# Mutating a nanobody against a bacterial response regulator

The target, a response regulator from Calditrichota (possibly just one domain of it): MRALIVEDNFTNRKILQRFLEDKFETDVAVDGLEAVAAFQEALNEGKPYNVIFLDIMMPNKDGMEVLRDIREYEEKRGIMGLDGVKIIMTSSLEGNHDILNAFKAGCEAYIVKPYNKQQIEARLAELGCDTVTV

The starting design, a nanobody of 121 residues: QVQLVESGGGLVQAGGSLRLSCAASGFTSDDYIMHWYRQAPGKEREWVAAIDSIDGETHYADSVKGRFTISRDNAKNTVYLQMNSLKPEDTAVYYCNVVIIDEDYTVYQYWGQGTQVTVSS

Predicted structure:
């Protein structure tokens, strides 16, 4: 399975890679522009990502803008609903308003930083993005 | 107890060089990310550089890229910051920081005491 890690913080990227490396081929994007480009390239090559970990707070293009761009791109290609890439938002923001806005914009899950293994694994299992059959 | 001890700070002329060291002890994990931060008087602490113990990958703040080099010595559990082409703007207390990832994926963070770097014009 393929995962895209969208995170501008070096250490957070490295932590996520360690959590995912046993189950996923991981790619990294350090800002929102790289993230959109990587998503589009993977989809156009017929090797789409199964899951994207998408940081909200980034310079240039933030994670909410990336989420909208990805969903818009999918819609134009006729990819709808449950057929879209699974997007897990990550953020230091823990307010109910911020979490609800992310779900309204079309993410499938939300993780408040700092990361832990149990949160990551639980969200992947909920989305069917692990290799372990239930 | 985890301890980080910085050394190698001092007074240097603009355009000169210094090498900072951070000696780490009190943990056994080989899985960590080491950082240098700096804090100038009256300013917020800013991140400078990082190195990953697993793959040796490095990353730098734009303000120091091309002038500073982070490296580590696996045998000595020591991380270095080679600072070249120093500018008065590099004057700060430099702090070592470690992020340790254990086998349970618990993340621990520790700070050193800092070492003063002063760059005169």
């Amino acid at each position: 399975m393929r995962a895209l890690i969208v995170e501008d913080n070096f250490t957070n990227r490295k932590i996520l890679q360690r959590f995912l490396e046993d189950k996923f081929e991981t790619d990294v994007a350090v800002d929102g522009l790289e993230a959109v480009a990587a998503f589009q390239e993977a989809l156009n090559e017929g090797k789409p990502y199964n899951v994207i970990f998408l940081d909200i707070m980034m310079p240039n293009k933030d994670g909410m803008e990336v989420l909208r761009d990805i969903r818009e791109y999918e819609e134009k290609r006729g990819i709808m609903g449950l057929d879209g890439v699974k997007i897990i938002m990550t953020s230091s923001l823990e307010g109910n308003h911020d979490i609800l806005n992310a779900f309204k914009a079309g993410c499938e899950a939300y993780i408040v930083k700092p990361y832990n293994k149990q949160q990551i694994e639980a969200r992947l299992a909920e989305l069917g993005c692990d290799t372990v059959t239930v | 107890q985890v301890q980080l001890v910085e050394s190698g700070g001092g007074l240097v002329q603009a355009g000169g060089s210094l090498r900072l060291s951070c000696a780490a002890s009190g943990f056994t994990s080989d899985d960590y990310i080491m950082h240098w931060y700096r804090q100038a008087p009256g300013k917020e602490r800013e991140w400078v550089a990082a190195i990953d113990s697993i793959d040796g990958e490095t990353h730098y703040a734009d303000s120091v890229k091309g002038r500073f080099t982070i490296s580590r010595d696996n045998a000595k559990n020591t991380v270095y910051l080679q600072m070249n082409s120093l500018k008065p703007e590099d004057t700060a207390v430099y702090y070592c920081n470690v992020v340790i990832i254990d086998e349970d994926y618990t993340v621990y963070q520790y700070w050193g005491q800092g070492t003063q770097v002063t760059v005169s014009s």

The site is a helical surface of the target, with greasy F10, I15 and F19, small polar T11, and positively charged K14, R18 and K117. The nanobody reaches it with all three binding loops, CDR1, CDR2 and CDR3. Numbering runs sequentially along each chain and follows no antibody scheme.

Every structure and effect on binding here comes from computation, so read them as plausible estimates that have not been measured. Each round mutates the working design, the best nanobody so far, and is judged against it.

Round 1. Does V99L with I101L reduce the nanobody's affinity for the target? Prediction: No, affinity seems about steady. Both positions are in CDR3. V99 rests against the target's T11, whereas L99 only grazes T11 and I15. L101 lies against the target's R18 just as I101 does. Nearby, the nanobody's I33 trades contact with F10 and K14 for contact with R18. Swapping similar greasy side chains appears to reshuffle the packing without improving it, and the working design stays as it is.

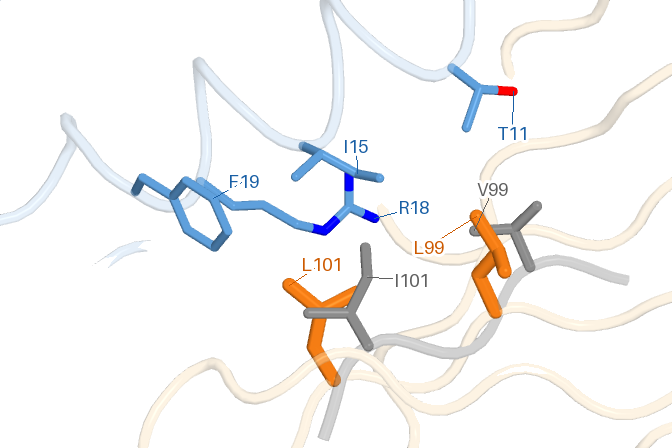
I101L and V99L beside the target's T11, I15, R18 and F19, with old side chains in gray, new ones in orange and target residues in blue. Each close-up shows one of several predicted models, with close polar atoms joined by dashes; the discussion ignores those that don't recur across predictions.

Round 2. Up, down, or flat: binding after D31Q, D52E and V99A? Prediction: Far down. In the working design, D31 of CDR1 forms a salt bridge (a pairing of opposite charges) with the target's R18. D52 of CDR2 pairs with K14 and R18 while touching F10. Glutamine removes the charge at 31, glutamate pushes the charge at 52 farther out, and alanine offers T11 less surface than V99 does. The variant has no dependable modelled placement on the target, and any of the three mutations could be responsible. None is kept.

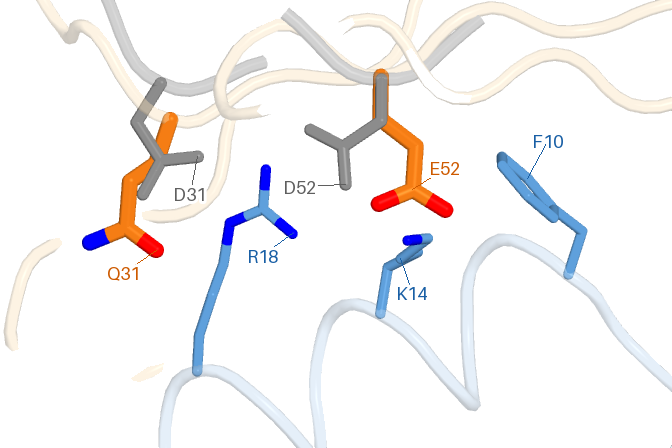
D52E and D31Q, overlaid on the earlier design's pose, with the target's F10, K14 and R18.

Round 3. Is binding to the target diminished in the D31K variant? Prediction: Yes, greatly diminished. D31 both leans on the target's R18 and balances its charge. Lysine would put a positive group beside that positive arginine, and the model no longer settles on a bound arrangement. Replacing attraction with repulsion is the likely cause, so D31 stays.

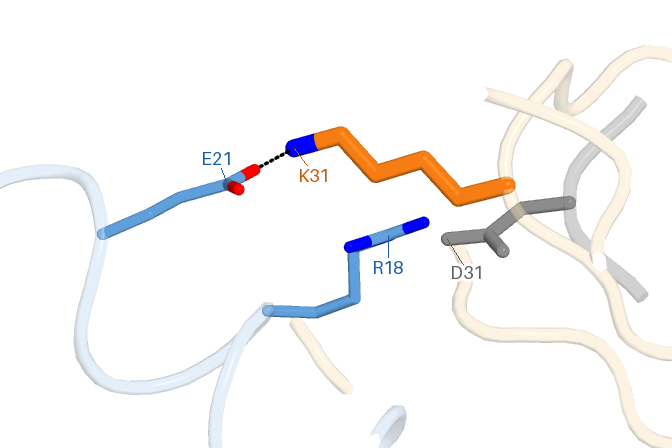
D31K shown with the target's R18 and E21.

Round 4. Is binding enhanced by D52Q together with Y105F? Prediction: No, it is sharply diminished. Glutamine can donate and accept hydrogen bonds, but it lacks the charge that D52 presents to the target's K14 and R18. In CDR3, Y105 lies against the target's F19 and K117, and phenylalanine keeps its ring while dropping the hydroxyl. The lost charge looks like the bigger chemical change, although the pair cannot be separated and the modelled complex is too uncertain to inspect. Both are discarded.

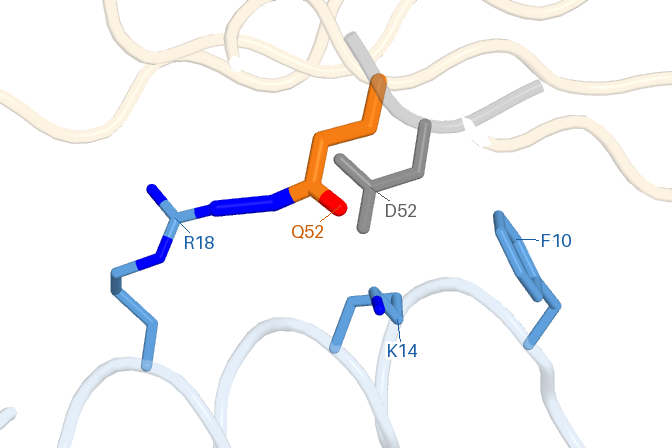
D52Q among the target's F10, K14 and R18.

Round 5. Does the variant with I33V, D52Y and Y105F gain or lose affinity? Prediction: It loses a great deal. I33 in CDR1 fits against the target's F10, T11 and K14, and valine would fill less of that space. Tyrosine at 52 puts a bulky, neutral ring where a small acid meets K14 and R18, and position 105 again loses its hydroxyl. No credible docking emerges. Lost charge and a poorer fit may both contribute, and the working design is unchanged.

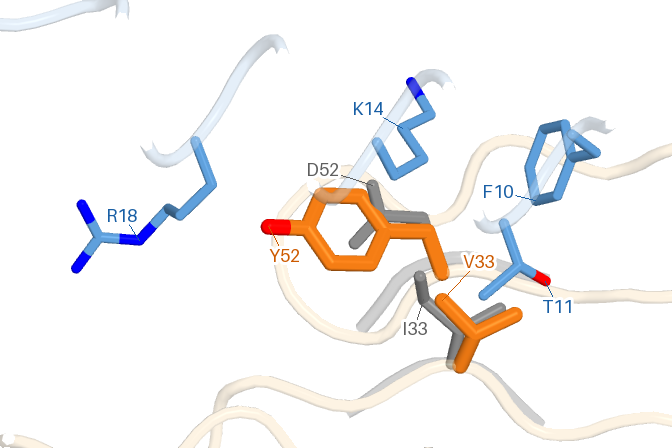
I33V and D52Y with the target's F10, T11, K14 and R18.

Round 6. Does E57W reduce affinity for the target? Prediction: Yes, affinity seems to fall steeply. E57 in CDR2 lies against the target's F10 and K14 and forms a salt bridge with the lysine. Tryptophan might look like a good partner for F10, but it is much larger and cannot balance K14's charge. With this mutation alone, the nanobody's position becomes uncertain, which suggests that the spot needs the acid, a slimmer side chain, or both. E57 stays.

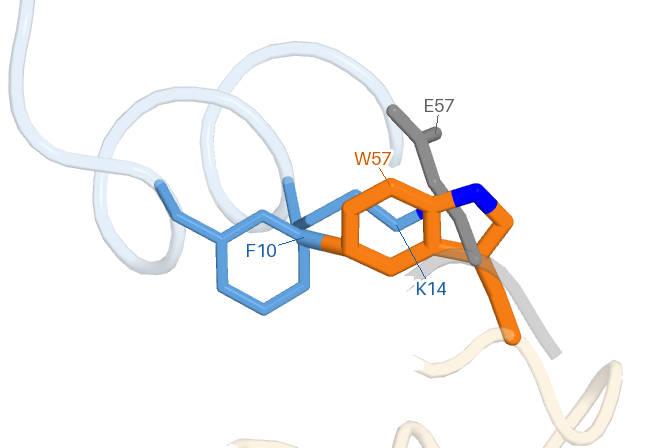
E57W next to the target's F10 and K14.

Round 7. Up, down, or flat: binding after D52S? Prediction: Down, clearly though not drastically. Serine is small and polar, so crowding is unlikely, yet the model still cannot place the nanobody reliably. What serine cannot supply is D52's salt bridges to the target's K14 and R18. This isolated mutation suggests that the charge itself matters, and D52 is retained.

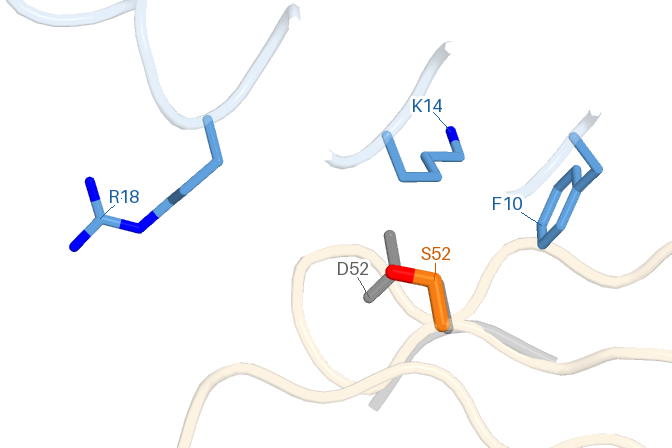
D52S with the target's F10, K14 and R18.

Round 8. Is binding diminished in the variant carrying D55N and V99T? Prediction: Yes, severely. Both mutations roughly preserve shape while changing chemistry. Asparagine removes the charge that pairs D55 of CDR2 with the target's K14, and threonine puts a hydroxyl in place of a V99 methyl group near T11. The modelled binding mode is unreliable, so it is unclear whether the missing charge or the added polarity costs more. Neither is carried forward.

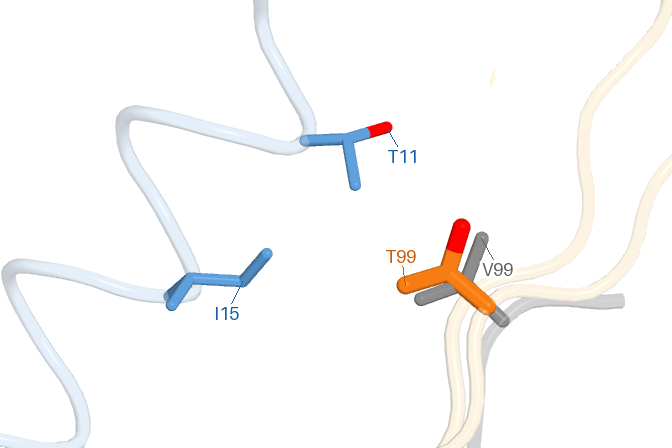
V99T near the target's T11 and I15.

Round 9. Is binding enhanced by I33N? Prediction: No, it is much diminished. I33 provides a greasy surface for the target's F10, T11 and K14. Asparagine is shorter and polar, and burying its amide without hydrogen-bond partners would be costly. That may be why no well-defined complex appears. The working design keeps I33.

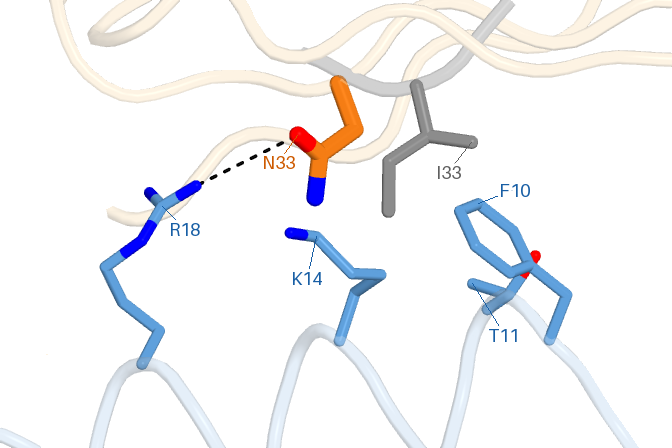
I33N with the target's F10, T11, K14 and R18.

Round 10. Does the variant with V99I and D104T gain or lose affinity? Prediction: Neither; affinity is about the same. Where V99 sits against the target's T11, I99 brushes T11 and I15. Position 104 in CDR3 has no lasting contact with the target as either aspartate or threonine. The nanobody's I33 picks up R18 and lets go of F10. An acid with no partner on the target seems dispensable here, but nothing is gained, so the pair is left behind.

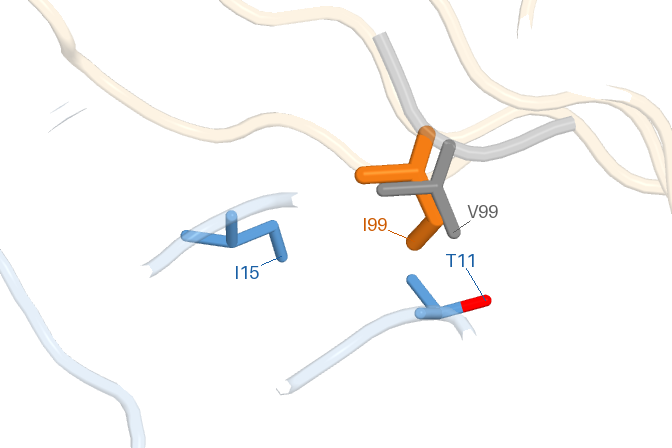
V99I beside the target's T11 and I15.

Round 11. Does H59S with V107I reduce affinity for the target? Prediction: No, affinity seems to increase. In CDR2, the smaller S59 keeps the contact that H59 makes with the target's F10. In CDR3, V107 touches the target's I15, while I107, one carbon larger, reaches both I15 and F19. Better coverage of this greasy patch is a plausible explanation, though serine may contribute too. Both mutations enter the working design.

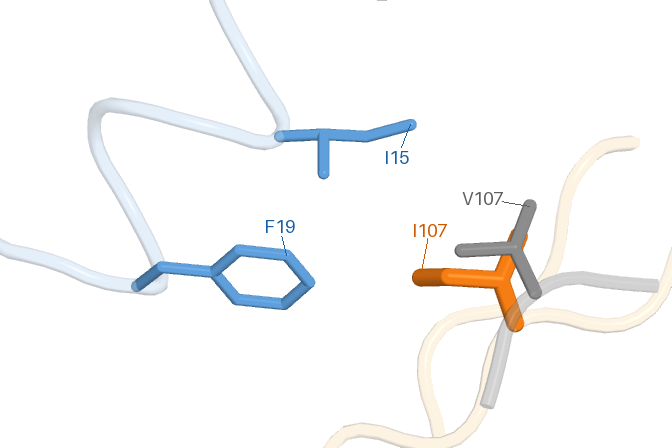
V107I with the target's I15 and F19.

Round 12. Up, down, or flat: binding after V99I, Y105K and T106E? Prediction: Up. I99 again exchanges valine's packing on T11 for a light touch on the target's T11 and I15, and the nanobody's I33 loses contact with F10. K105 lies against the target's F19 and K117 as tyrosine does, so a long carbon chain can apparently stand in for the ring. Position 106 makes no consistent contact before or after. These contacts do not explain the gain, although the target's acidic E21 may suit a lysine nearby. All three mutations are carried forward.

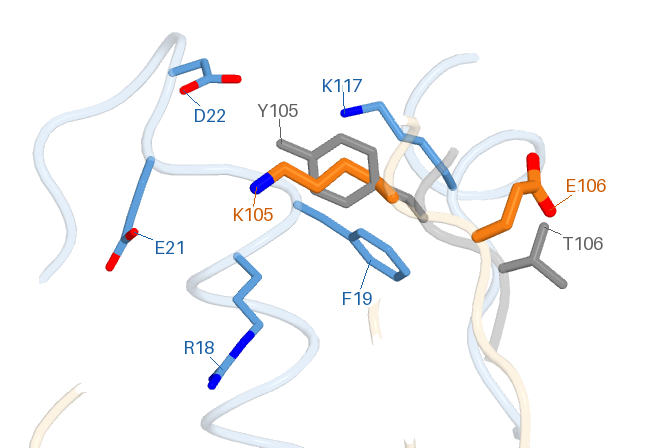
Y105K and T106E with the target's R18, F19, E21, D22 and K117.

Round 13. Is binding diminished in the Q109E variant? Prediction: No; it is enhanced. Neither glutamine nor glutamate at this CDR3 position is in regular contact with the target, so direct contacts offer no explanation. The extra negative charge might favor a positive site from a distance, or influence the loop's shape. E109 joins the working design. In this design's model, K105 forms a salt bridge with the target's E21 and E106 hydrogen-bonds to Q118, though neither can be firmly attributed to the new mutation.

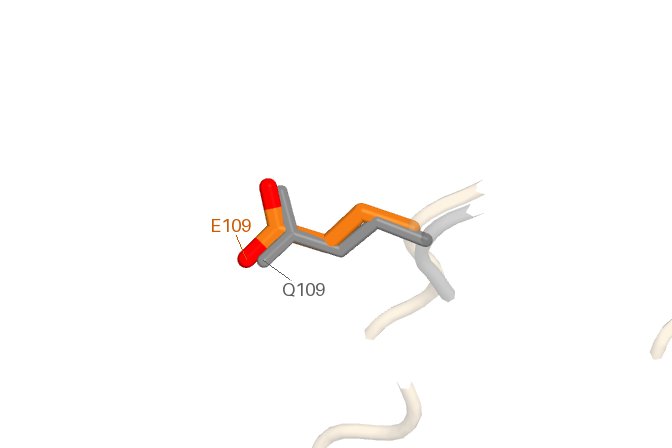
Q109E, with no target residue near enough to be drawn.

Round 14. Is binding enhanced by I33D, D55I and K105E? Prediction: No, it is heavily diminished. I33 now lies against the target's T11, K14 and R18, and aspartate would replace that greasy surface with a charge. Isoleucine cannot reproduce the D55 salt bridge to K14, and E105 would face the target's E21 with a like charge. The model finds no convincing way to seat this variant. Each mutation is a reasonable suspect, and all are dropped.

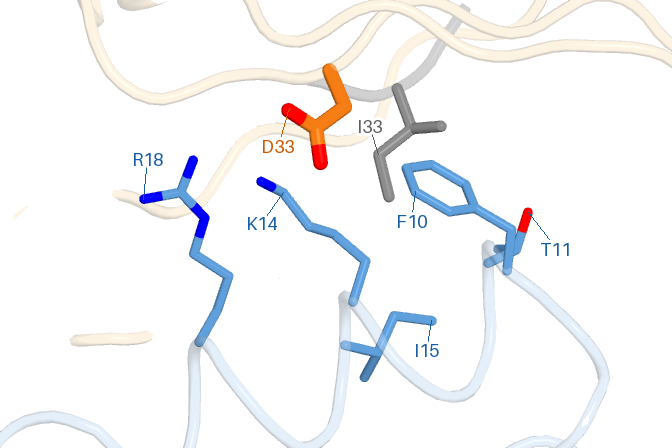
I33D with the target's F10, T11, K14, I15 and R18.

Round 15. Does the variant with H35R, D55L and I101F gain or lose affinity? Prediction: It loses substantially. In CDR1, R35 preserves the H35 hydrogen bond to the target's T11 and also presses against that residue. F101 keeps the I101 contact with R18 and extends to I15. However, L55 gives up the salt bridge to K14 and finds no stable contact in its place, while the nanobody's I33 loses R18. The added packing may fail to repay the lost charge pair, or the larger side chains may strain the fit. The working design stands.

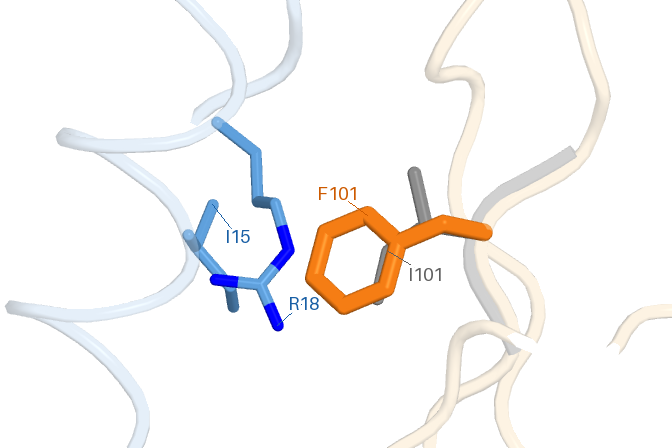
I101F beside the target's I15 and R18.

Round 16. Does D52A with I54E reduce affinity for the target? Prediction: Yes, affinity seems to drop a long way. A52 still touches the target's F10 and K14, but the D52 salt bridges to K14 and R18 are gone. In the same loop, I54 only skims R18, whereas E54 lies against it and forms a salt bridge, while also coming close to the target's negative E21. The nanobody's I101 and I107 gain contact with I15, and I33 loses T11 and R18. The relocated acid apparently cannot replace D52, perhaps because it misses K14 and is repelled by E21. Neither mutation is kept.

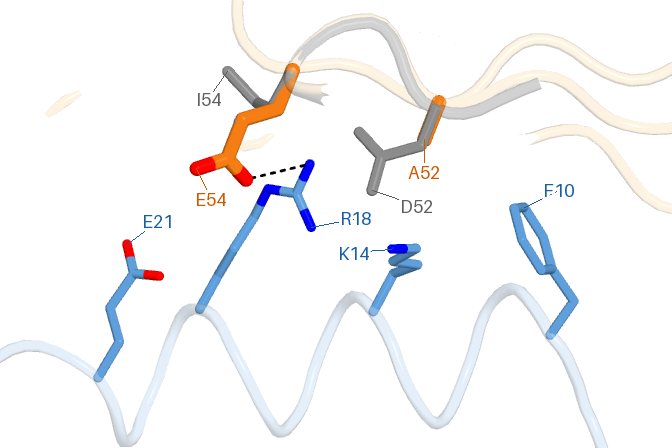
D52A and I54E with the target's F10, K14, R18 and E21.

The best design overall comes from round 13 and carries H59S, V99I, Y105K, T106E, V107I and Q109E. Its interface is modelled with confidence, and it is predicted to bind far better than the starting nanobody.

Its sequence: QVQLVESGGGLVQAGGSLRLSCAASGFTSDDYIMHWYRQAPGKEREWVAAIDSIDGETSYADSVKGRFTISRDNAKNTVYLQMNSLKPEDTAVYYCNVIIIDEDKEIYEYWGQGTQVTVSS

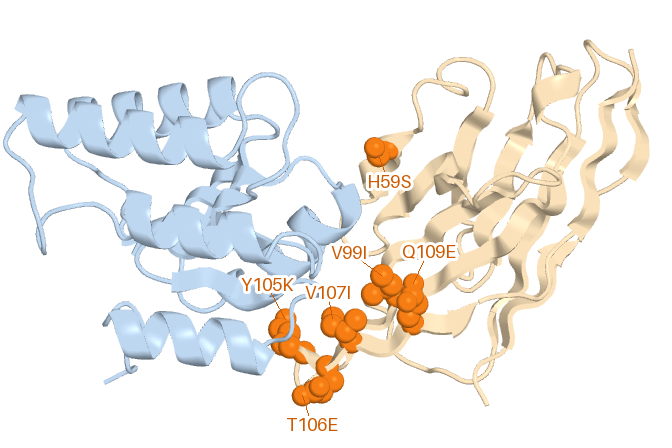
The whole final complex, with the target in pale blue, the nanobody in pale orange and side chains that differ from the start as orange spheres.

For this target, the predictions favor a cluster of acids around its K14 and R18. The nanobody's D31 pairs with R18, D55 and E57 with K14, and D52 with both. Single mutations support keeping D31, D52 and E57, while the case for D55 rests on combined mutations. Even glutamate at 52 appears only in a variant that fares poorly, so aspartate is the safer choice.

Alongside those charges, the predictions favor medium-sized greasy side chains: I33 against the target's T11, K14 and R18, I101 against R18, and I107 against F19. Small A50 and S59 meet the target's F10, and H35 hydrogen-bonds to T11. Position 99 tolerates valine, leucine or isoleucine. The favored CDR3 also has K105 facing the target's E21, E106 reaching Q118, and E109 away from the surface, though only E109 is tested alone.

The predictions argue against a positive charge at 31, a small polar residue at 33, a bulky ring at 57, and giving up an acid that pairs with K14 or R18, even in exchange for more packing.